The target is a MIP18 family-like domain-containing protein from the Terrabacteria group.

Target sequence: MIGTKGRDPMQKRSDDLARRLFGDSTTEGGEMAKFTEDDVRERLKQVIDPELGVDVVNLGLIYGIDLIDREDGKTDVLITMTLTTFGCPLGPILTEEVNYALRDLPDLGNVEVNLVWSPPWTPDMMSEEAKDALGIW

Starting minibinder sequence: SRRRELERMERRLERRLKWLRKFIRLFQRQRRYFRRERREFLRAAGGRLDEATREQLRAYERYIAFYSDQIDRLRRNYRDAERELRDVRRRLRQ

In silico complex, binder last:
């Protein structure tokens, strides 16, 4: 639980939002979305953490990607992620970069970024490729 | 060759030390952030320590302890890598 900044209310608000956006997890069989979670994750590699100069995917900042198909054929995206540092004013900037990275996905619906503060990020969360490339095992 | 292997080890250890310094500084900043937040929270509470206030203080203390533990671990790794680098450099001079 993170302190007075109301991380509890932020976490609860995030849970409530997810319920409103993704309340029914049933998916019709046999239909393919125009893009997949892997497509989203690949696009998110364009988003660079300015503190460390490494993309958010290779840093291990992406805790979850949820795709919800809408009846109008669009797909909403919920990205659950953290930051390397608390109290940094990067939240709005990061959200803008995420929206920009995903902008050209076909039939993209709403994009929401759910910033979470637990568990705190550690370098052990980095991908093995990033650790090897940077020599930080 | 042995020399080439030592040179590769040297470069890898230099990169490791560079990143360990970055992570230590990052976590020191995070610990300072939570220490400041705890201090401001106590000031705003004005001496009232009801259960909600105590729970919030415990949350701050958990984060401060988390970052302190990570800093200690990273500092040990840093000292180990420094010793290895000195040894590799000594061998390269032989």
């Amino acid at each position: 639980m993170i302190g007075t900044k109301g991380r509890d209310p932020m976490q609860k608000r995030s849970d409530d939002l997810a319920r409103r956006l993704f309340g029914d997890s049933t998916t019709e069989g046999g239909e393919m979305a125009k893009f997949t979670e892997d497509d989203v994750r690949e696009r998110l590699k364009q988003v660079i953490d300015p503190e460390l100069g490494v993309d958010v995917v290779n840093l291990g900042l992406i805790y979850g990607i949820d795709l919800i198909d809408r009846e109008d054929g669009k797909t909403d995206v919920l990205i659950t992620m953290t930051l390397t540092t608390f109290g940094c004013p990067l939240g709005p900037i990061l959200t803008e970069e995420v929206n920009y990275a995903l902008r050209d996905l076909p039939d993209l619906g709403n994009v929401e970024v759910n910033l979470v503060w637990s568990p705190p990020w550690t370098p052990d969360m980095m991908s093995e490729e990033a650790k090897d490339a940077l020599g930080i095992w | 060759s042995r020399r080439r292997e030592l040179e590769r080890m040297e470069r890898r250890l230099e990169r490791r030390l560079k990143w360990l310094r970055k992570f230590i500084r990052l976590f020191q900043r995070q610990r300072r952030y939570f220490r400041r937040e705890r201090r401001e929270f106590l000031r705003a509470a004005g001496g009232r320590l009801d259960e909600a206030t105590r729970e919030q203080l415990r949350a701050y203390e958990r984060y401060i302890a988390f970052y302190s533990d990570q800093i200690d671990r990273l500092r040990r790794n840093y000292r180990d890598a420094e010793r290895e680098l000195r040894d590799v450099r000594r061998r390269l001079r032989q």

All structures and changes in binding described here are computed predictions, not measurements.

The first variant changes F to K at position 23, F to T at 27 and A to N at 59. On the binder's first helix, F23 rests against target L52, W121, P123 and I136, and F27 against W121 and P123; A59, on the second helix, has no stable contact. Predicted affinity decreases sharply, and no reliable pose emerges. Polar side chains probably suit this hydrophobic patch poorly.

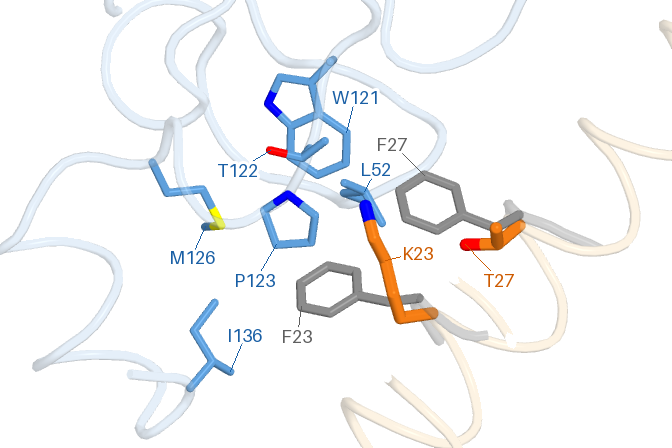
F to K at 23 and F to T at 27 near target W121 and P123, with old side chains gray, new ones orange and target residues blue. These views use one predicted model apiece and draw its polar contacts as dashes; the discussion ignores those that don't recur across predictions.

Again from the starting sequence come F to T at 23, Q to I at 30 and A to F at 59. Q30 contacts target T85 and F86 and hydrogen-bonds to the F86 backbone. The predicted effect is strongly negative, with the binder's placement uncertain. Threonine may cover too little of the patch, and isoleucine cannot make that hydrogen bond.

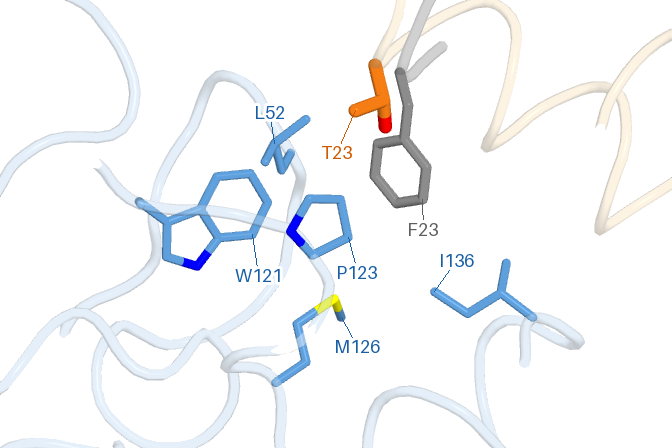
F to T at 23 beside target L52, W121, P123 and I136.

Next are F to L at 23, A to E at 59 and F to L at 66, where the second-helix ring lies on target P120 and T122. The modelled interaction gets much weaker. L23 no longer reaches target I136, and neither E59 nor L66 holds a contact, suggesting that hydrophobicity alone does not replace these rings.

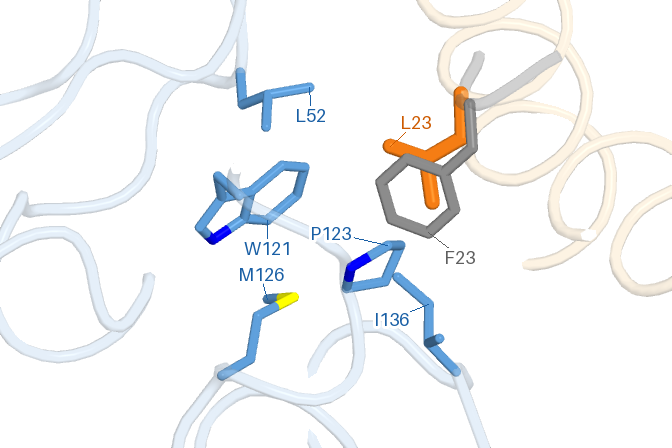
F to L at 23 among target L52, W121, P123 and I136.

Another variant takes R to W at 16, W to I at 19 and F to R at 27. R16 leans on target W137, and W19 on target L52, L134 and I136. It is predicted to bind far worse and has no dependable pose. A charge facing target W121 and P123 is one possible cause.

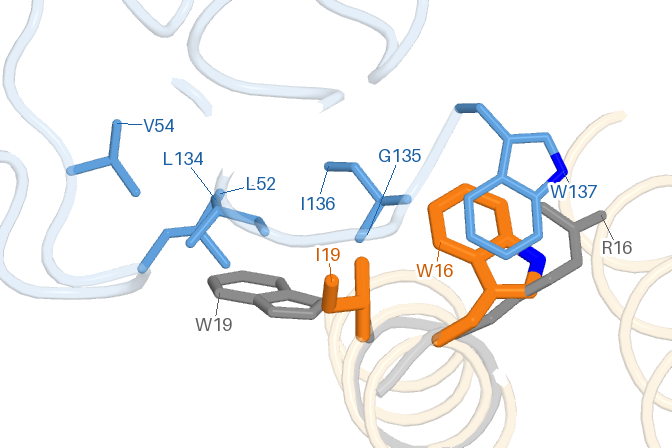
R to W at 16 and W to I at 19 near target L134, I136 and W137.

Three conservative substitutions follow: R to K at 12, L to I at 26 and Y to F at 63. R12 touches target W137, L26 touches T85 and W121, and Y63 meets P120 and hydrogen-bonds to the W117 backbone. The set is predicted to be neutral and is not kept. K12 only grazes target G135, I26 shifts to E51 and L52, and F63 lies on W117 and P120, so gains and losses may cancel.

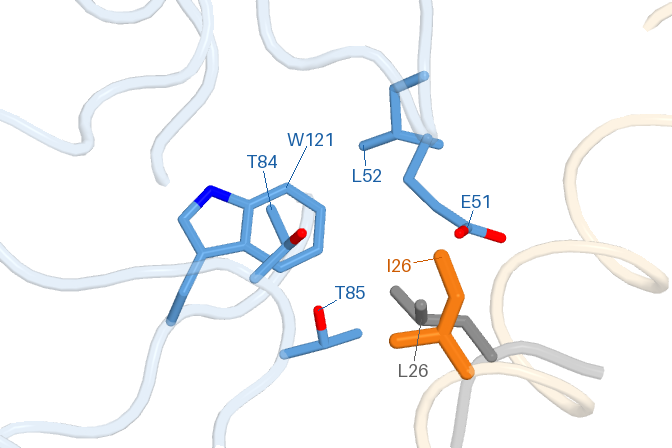
L to I at 26 near target E51, L52, T85 and W121.

The starting sequence then receives K to M at 22, R to F at 29 and Y to H at 67. R29 forms a salt bridge with target E51, while K22 brushes target L52 and Y67 brushes F86 and P120. Predicted affinity decreases steeply, leaving no trustworthy pose. The lost charge pair may contribute, but nothing isolates it.

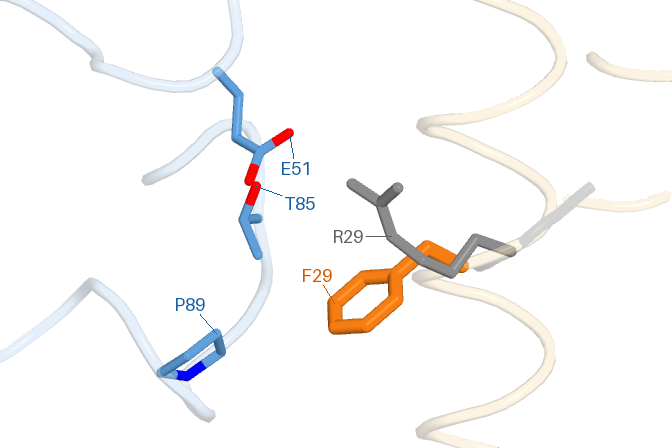
R to F at 29 beside target E51 and T85.

R to K at 12 returns with R to G at 16 and W to T at 19, all residues that contact the target's tail between L134 and W137. The modelled interaction gets stronger, and this becomes the parent sequence. K12 forms a salt bridge with target D132 and touches G135 and W137; T19 hydrogen-bonds to the L134 backbone. Binder L20 gains target I136, and F23 gains M126. G16 makes little contact, so smaller residues plausibly let the tail settle closer.

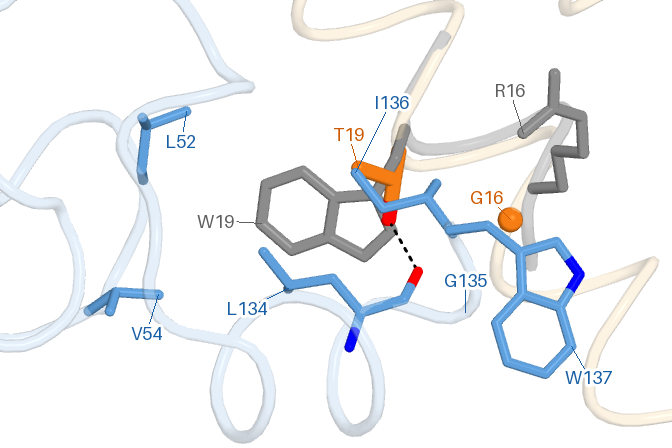
W to T at 19 and R to G at 16 along target L134 to W137.

On this parent, the substitutions are L to I at 20, F to Q at 23 and R to M at 29. L20 and F23 share target I136, and R29 pairs with target E51. The combination is predicted to be highly deleterious, and its pose is unresolved. It likely sacrifices both hydrophobic burial and a salt bridge.

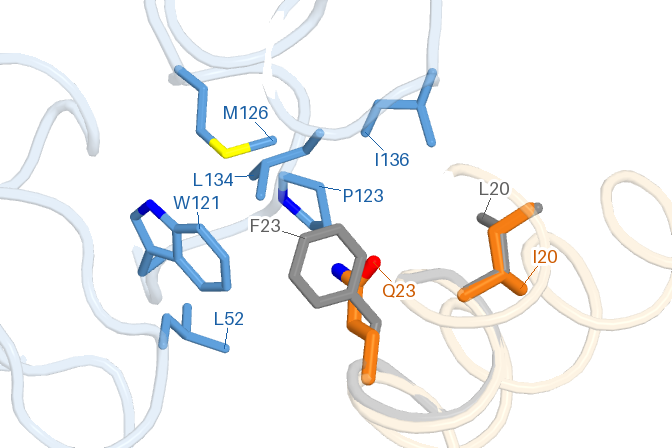
F to Q at 23 and L to I at 20 near target W121, P123 and I136.

The next variant has Q to N at 30, R to D at 62 and Y to F at 63. Q30 bonds to the target F86 backbone, R62 has no lasting contact, and Y63 now touches just target P120. Predicted affinity increases, and all three are carried forward. N30 hydrogen-bonds to the backbones of both target T84 and F86, while binder F63 and F34 gain target W117; D62 stays free. The shorter amide may fit this loop better, though the credit cannot be divided.

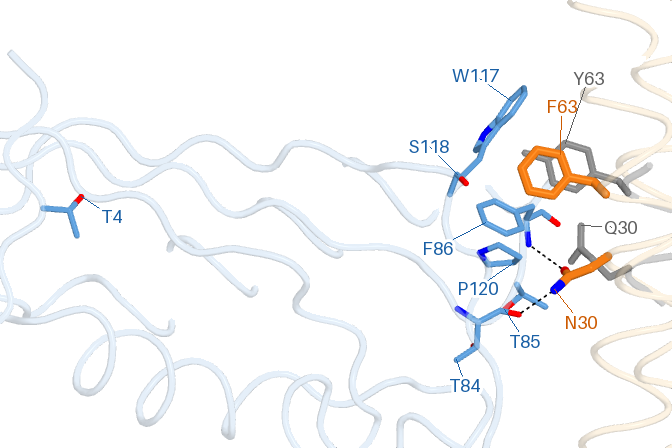
Y to F at 63 and Q to N at 30 near target T84, F86, W117 and P120.

F to L at 27, R to Q at 29 and F to E at 34 alter residues that meet target W121 and P123, E51, and F86 and W117, respectively. The predicted effect is negative. L27 and Q29 hardly reach the target, and E34 keeps only F86. New contacts from binder Y67 and Q70 apparently cannot repay the lost rings and salt bridge.

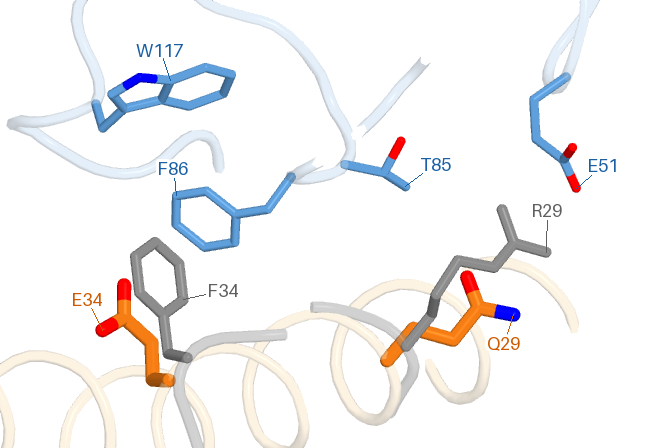
F to E at 34 and R to Q at 29 near target E51, F86 and W117.

G to R at 16 and F to Y at 63 restore starting residues, alongside F to H at 66. G16 skims the target's tail, F63 covers target W117 and P120, and F66 covers P120 and T122. This variant is predicted to bind worse. Y63 keeps its partners, but H66 loses T122. R16 engages target G135 and W137 while binder K12 loses G135 and its D132 salt bridge, hinting that the two compete for the tail.

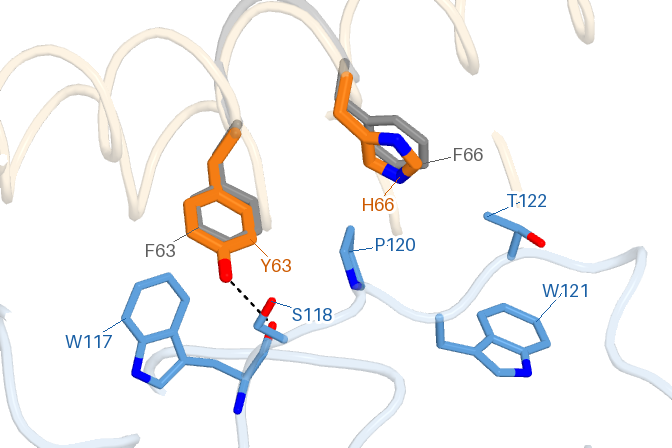
F to Y at 63 and F to H at 66 beside target W117, P120 and T122.

L to I at 26 is now combined with Y to F at 33 and L to Y at 74. L26 touches target L52, T84 and T85, Y33 touches F86 and G87, and L74 has no steady partner. The set is predicted to be beneficial and becomes the parent sequence. I26 moves to target E51 and L52, F33 adds W117, and Y74 reaches P123. Wider aromatic coverage is a plausible reason, since I26 also appeared in a neutral variant.

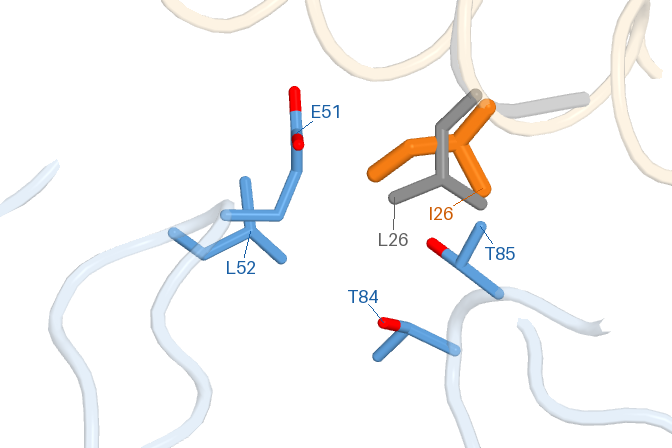
L to I at 26 beside target E51, L52, T84 and T85.

Then come F to N at 23, N to L at 30 and R to F at 73. These residues supply the hydrophobic contact around target P123, the backbone bonds to T84 and F86, and a second-helix salt bridge to D124. The modelled interaction gets far weaker, with no credible pose. Each replacement reverses the polarity its site seems to favor.

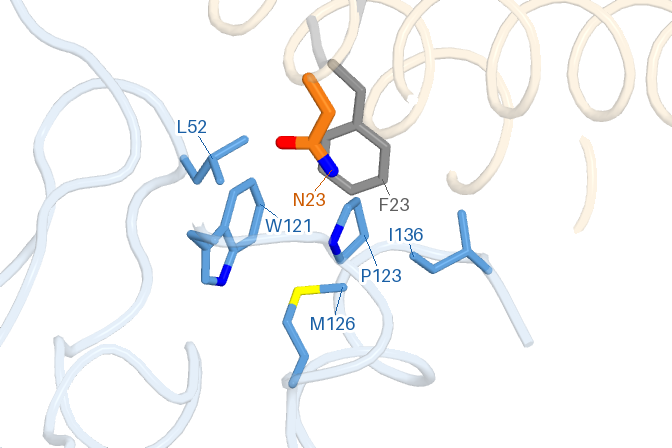
F to N at 23 facing target L52, W121, P123 and M126.

Another combination is G to F at 16, F to V at 33 and F to R at 63. G16 lies by the target's tail, and both rings touch target W117. Predicted affinity decreases. F16 contacts target I136 and W137, and R63 hydrogen-bonds to S118 and the W117 backbone, but V33 loses W117. Binder K12 again loses its salt bridge and L20 loses target I136, consistent with crowding at 16.

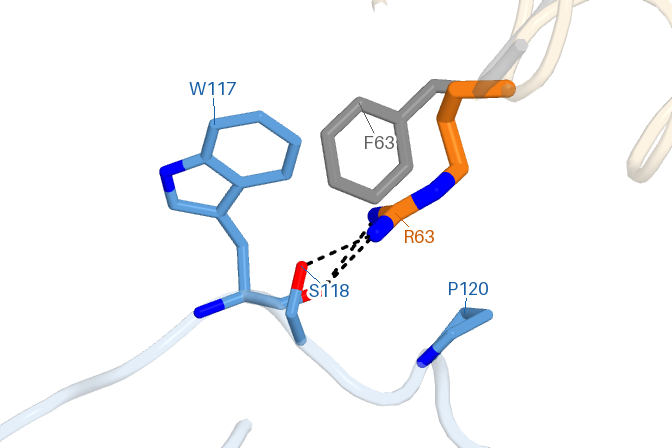
F to R at 63 beside target W117, S118 and P120.

N to Y at 30, at the target's T84 to F86 loop, accompanies E to T at 37, which has no stable contact, and E to K at 84, which grazes target W137. The predicted effect is negative. T37 and K84 add no contacts, and Y30 trades the original hydrogen bonds for one to the target L83 backbone. Its bulk may displace its neighbors, as binder F27 loses target W121 and F34 loses F86.

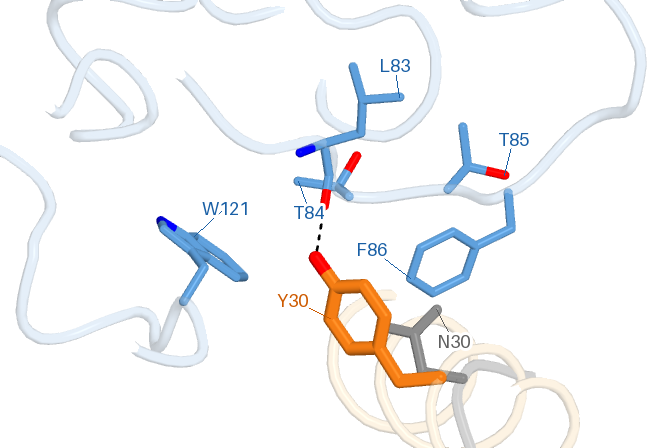
N to Y at 30 along target L83 to F86.

The following variant carries R to M at 15 and F to L at both 23 and 27. R15 hydrogen-bonds to the backbones of target D132 and A133, and the rings share W121 and P123. It is predicted to bind much worse. M15 merely touches target L134, neither leucine reaches W121, and binder F33, F34 and F63 all lose W117. The two rings may help seat the wider interface.

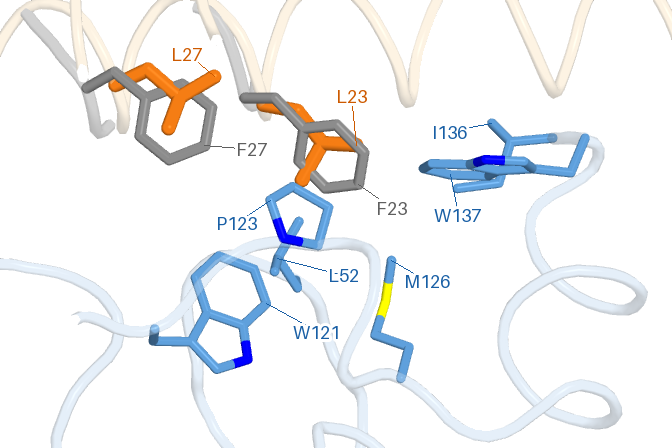
F to L at 23 and 27 near target L52, W121 and P123.

R replaces K at 12, with R to H at 29 and F to M at 63. K12 and R29 pair with target D132 and E51, and F63 covers W117 and P120. Predicted affinity is essentially unchanged, so the parent stays. R12 retains its salt bridge and M63 keeps the same partners. H29 exchanges the E51 pairing for a hydrogen bond to the target F86 backbone, perhaps an even trade.

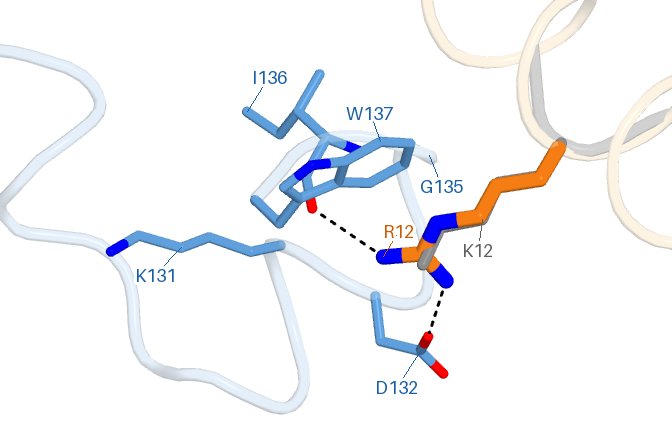
K to R at 12 beside target D132, G135, I136 and W137.

F to Q at 23 is tried with F to Y at 33 and Y to W at 60. F23 occupies the hydrophobic patch, while F33 and Y60 both touch target W117. The modelled interaction gets much weaker. Q23 keeps only target W121 and P123, and Y33 and W60 both lose W117, so thinner packing at both sites is the likely cost.

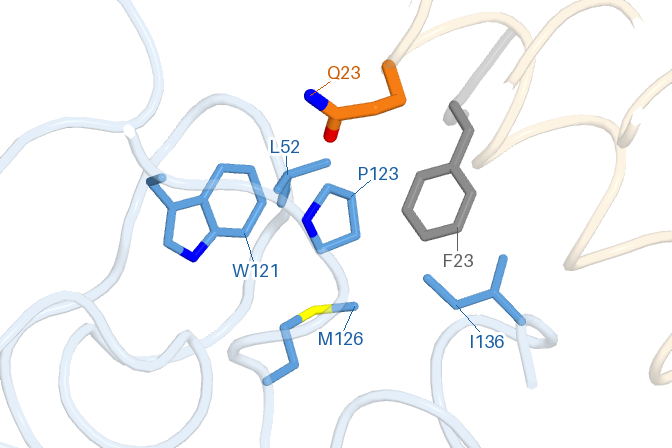
F to Q at 23 among target L52, W121, P123, M126 and I136.

A further variant makes F to Y at 23, N to D at 30 and F to N at 34, changing the residue in the hydrophobic patch and two that touch target F86. It is predicted to be strongly deleterious, and the pose is uncertain. Possible causes include a buried hydroxyl, an aspartate unable to donate hydrogen bonds, and the missing ring at 34.

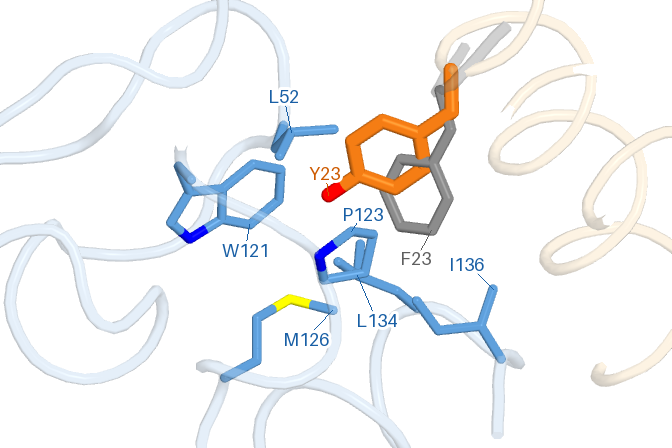
F to Y at 23 near target L52, W121, P123, M126 and I136.

The best design is the parent that acquired I26, F33 and Y74, and it also carries K12, G16, T19, N30, D62 and F63. It is predicted to bind far better than the start, with a confidently modelled interface.

Final sequence: SRRRELERMERKLERGLKTLRKFIRIFQRNRRFFRRERREFLRAAGGRLDEATREQLRAYEDFIAFYSDQIDRYRRNYRDAERELRDVRRRLRQ

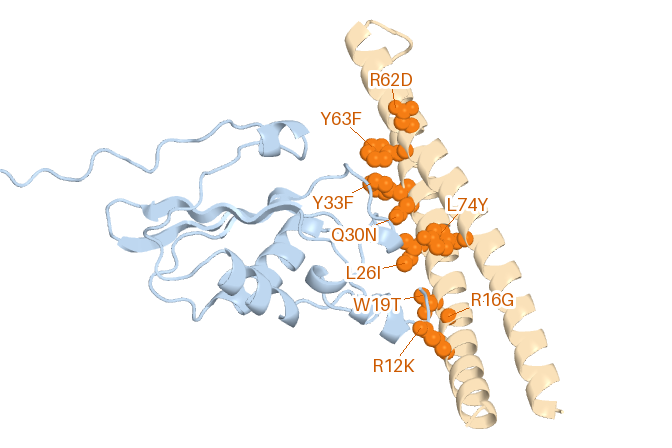
The final complex, with the target pale blue, the binder pale orange and side chains that differ from the start as orange spheres.

The predictions favor an aromatic core, although substitutions always came in groups and individual roles are inferred. Binder F23 faces target L52, W121, P123, M126 and I136, with F27 beside it; every variant replacing either fares worse, even with leucine. Binder F33, F34, Y60 and F63 gather around target F86 and W117, and F66 and Y74 cover target P120 and P123. Position 63 appears more tolerant, accepting methionine in a neutral variant.

Around this core, the models favor a short hydrogen-bonding amide at binder position 30 for the target's T84 to F86 backbone, and small residues at 16 and 19 along its tail, where binder R15 also bonds to backbone. Positive side chains at binder positions 12, 29 and 73 complement target D132, E51 and D124, though histidine may serve at 29. The predictions argue against polar or smaller residues at 23 and 27, bulk at 16, and hydrophobic, bulky or acidic residues at 30.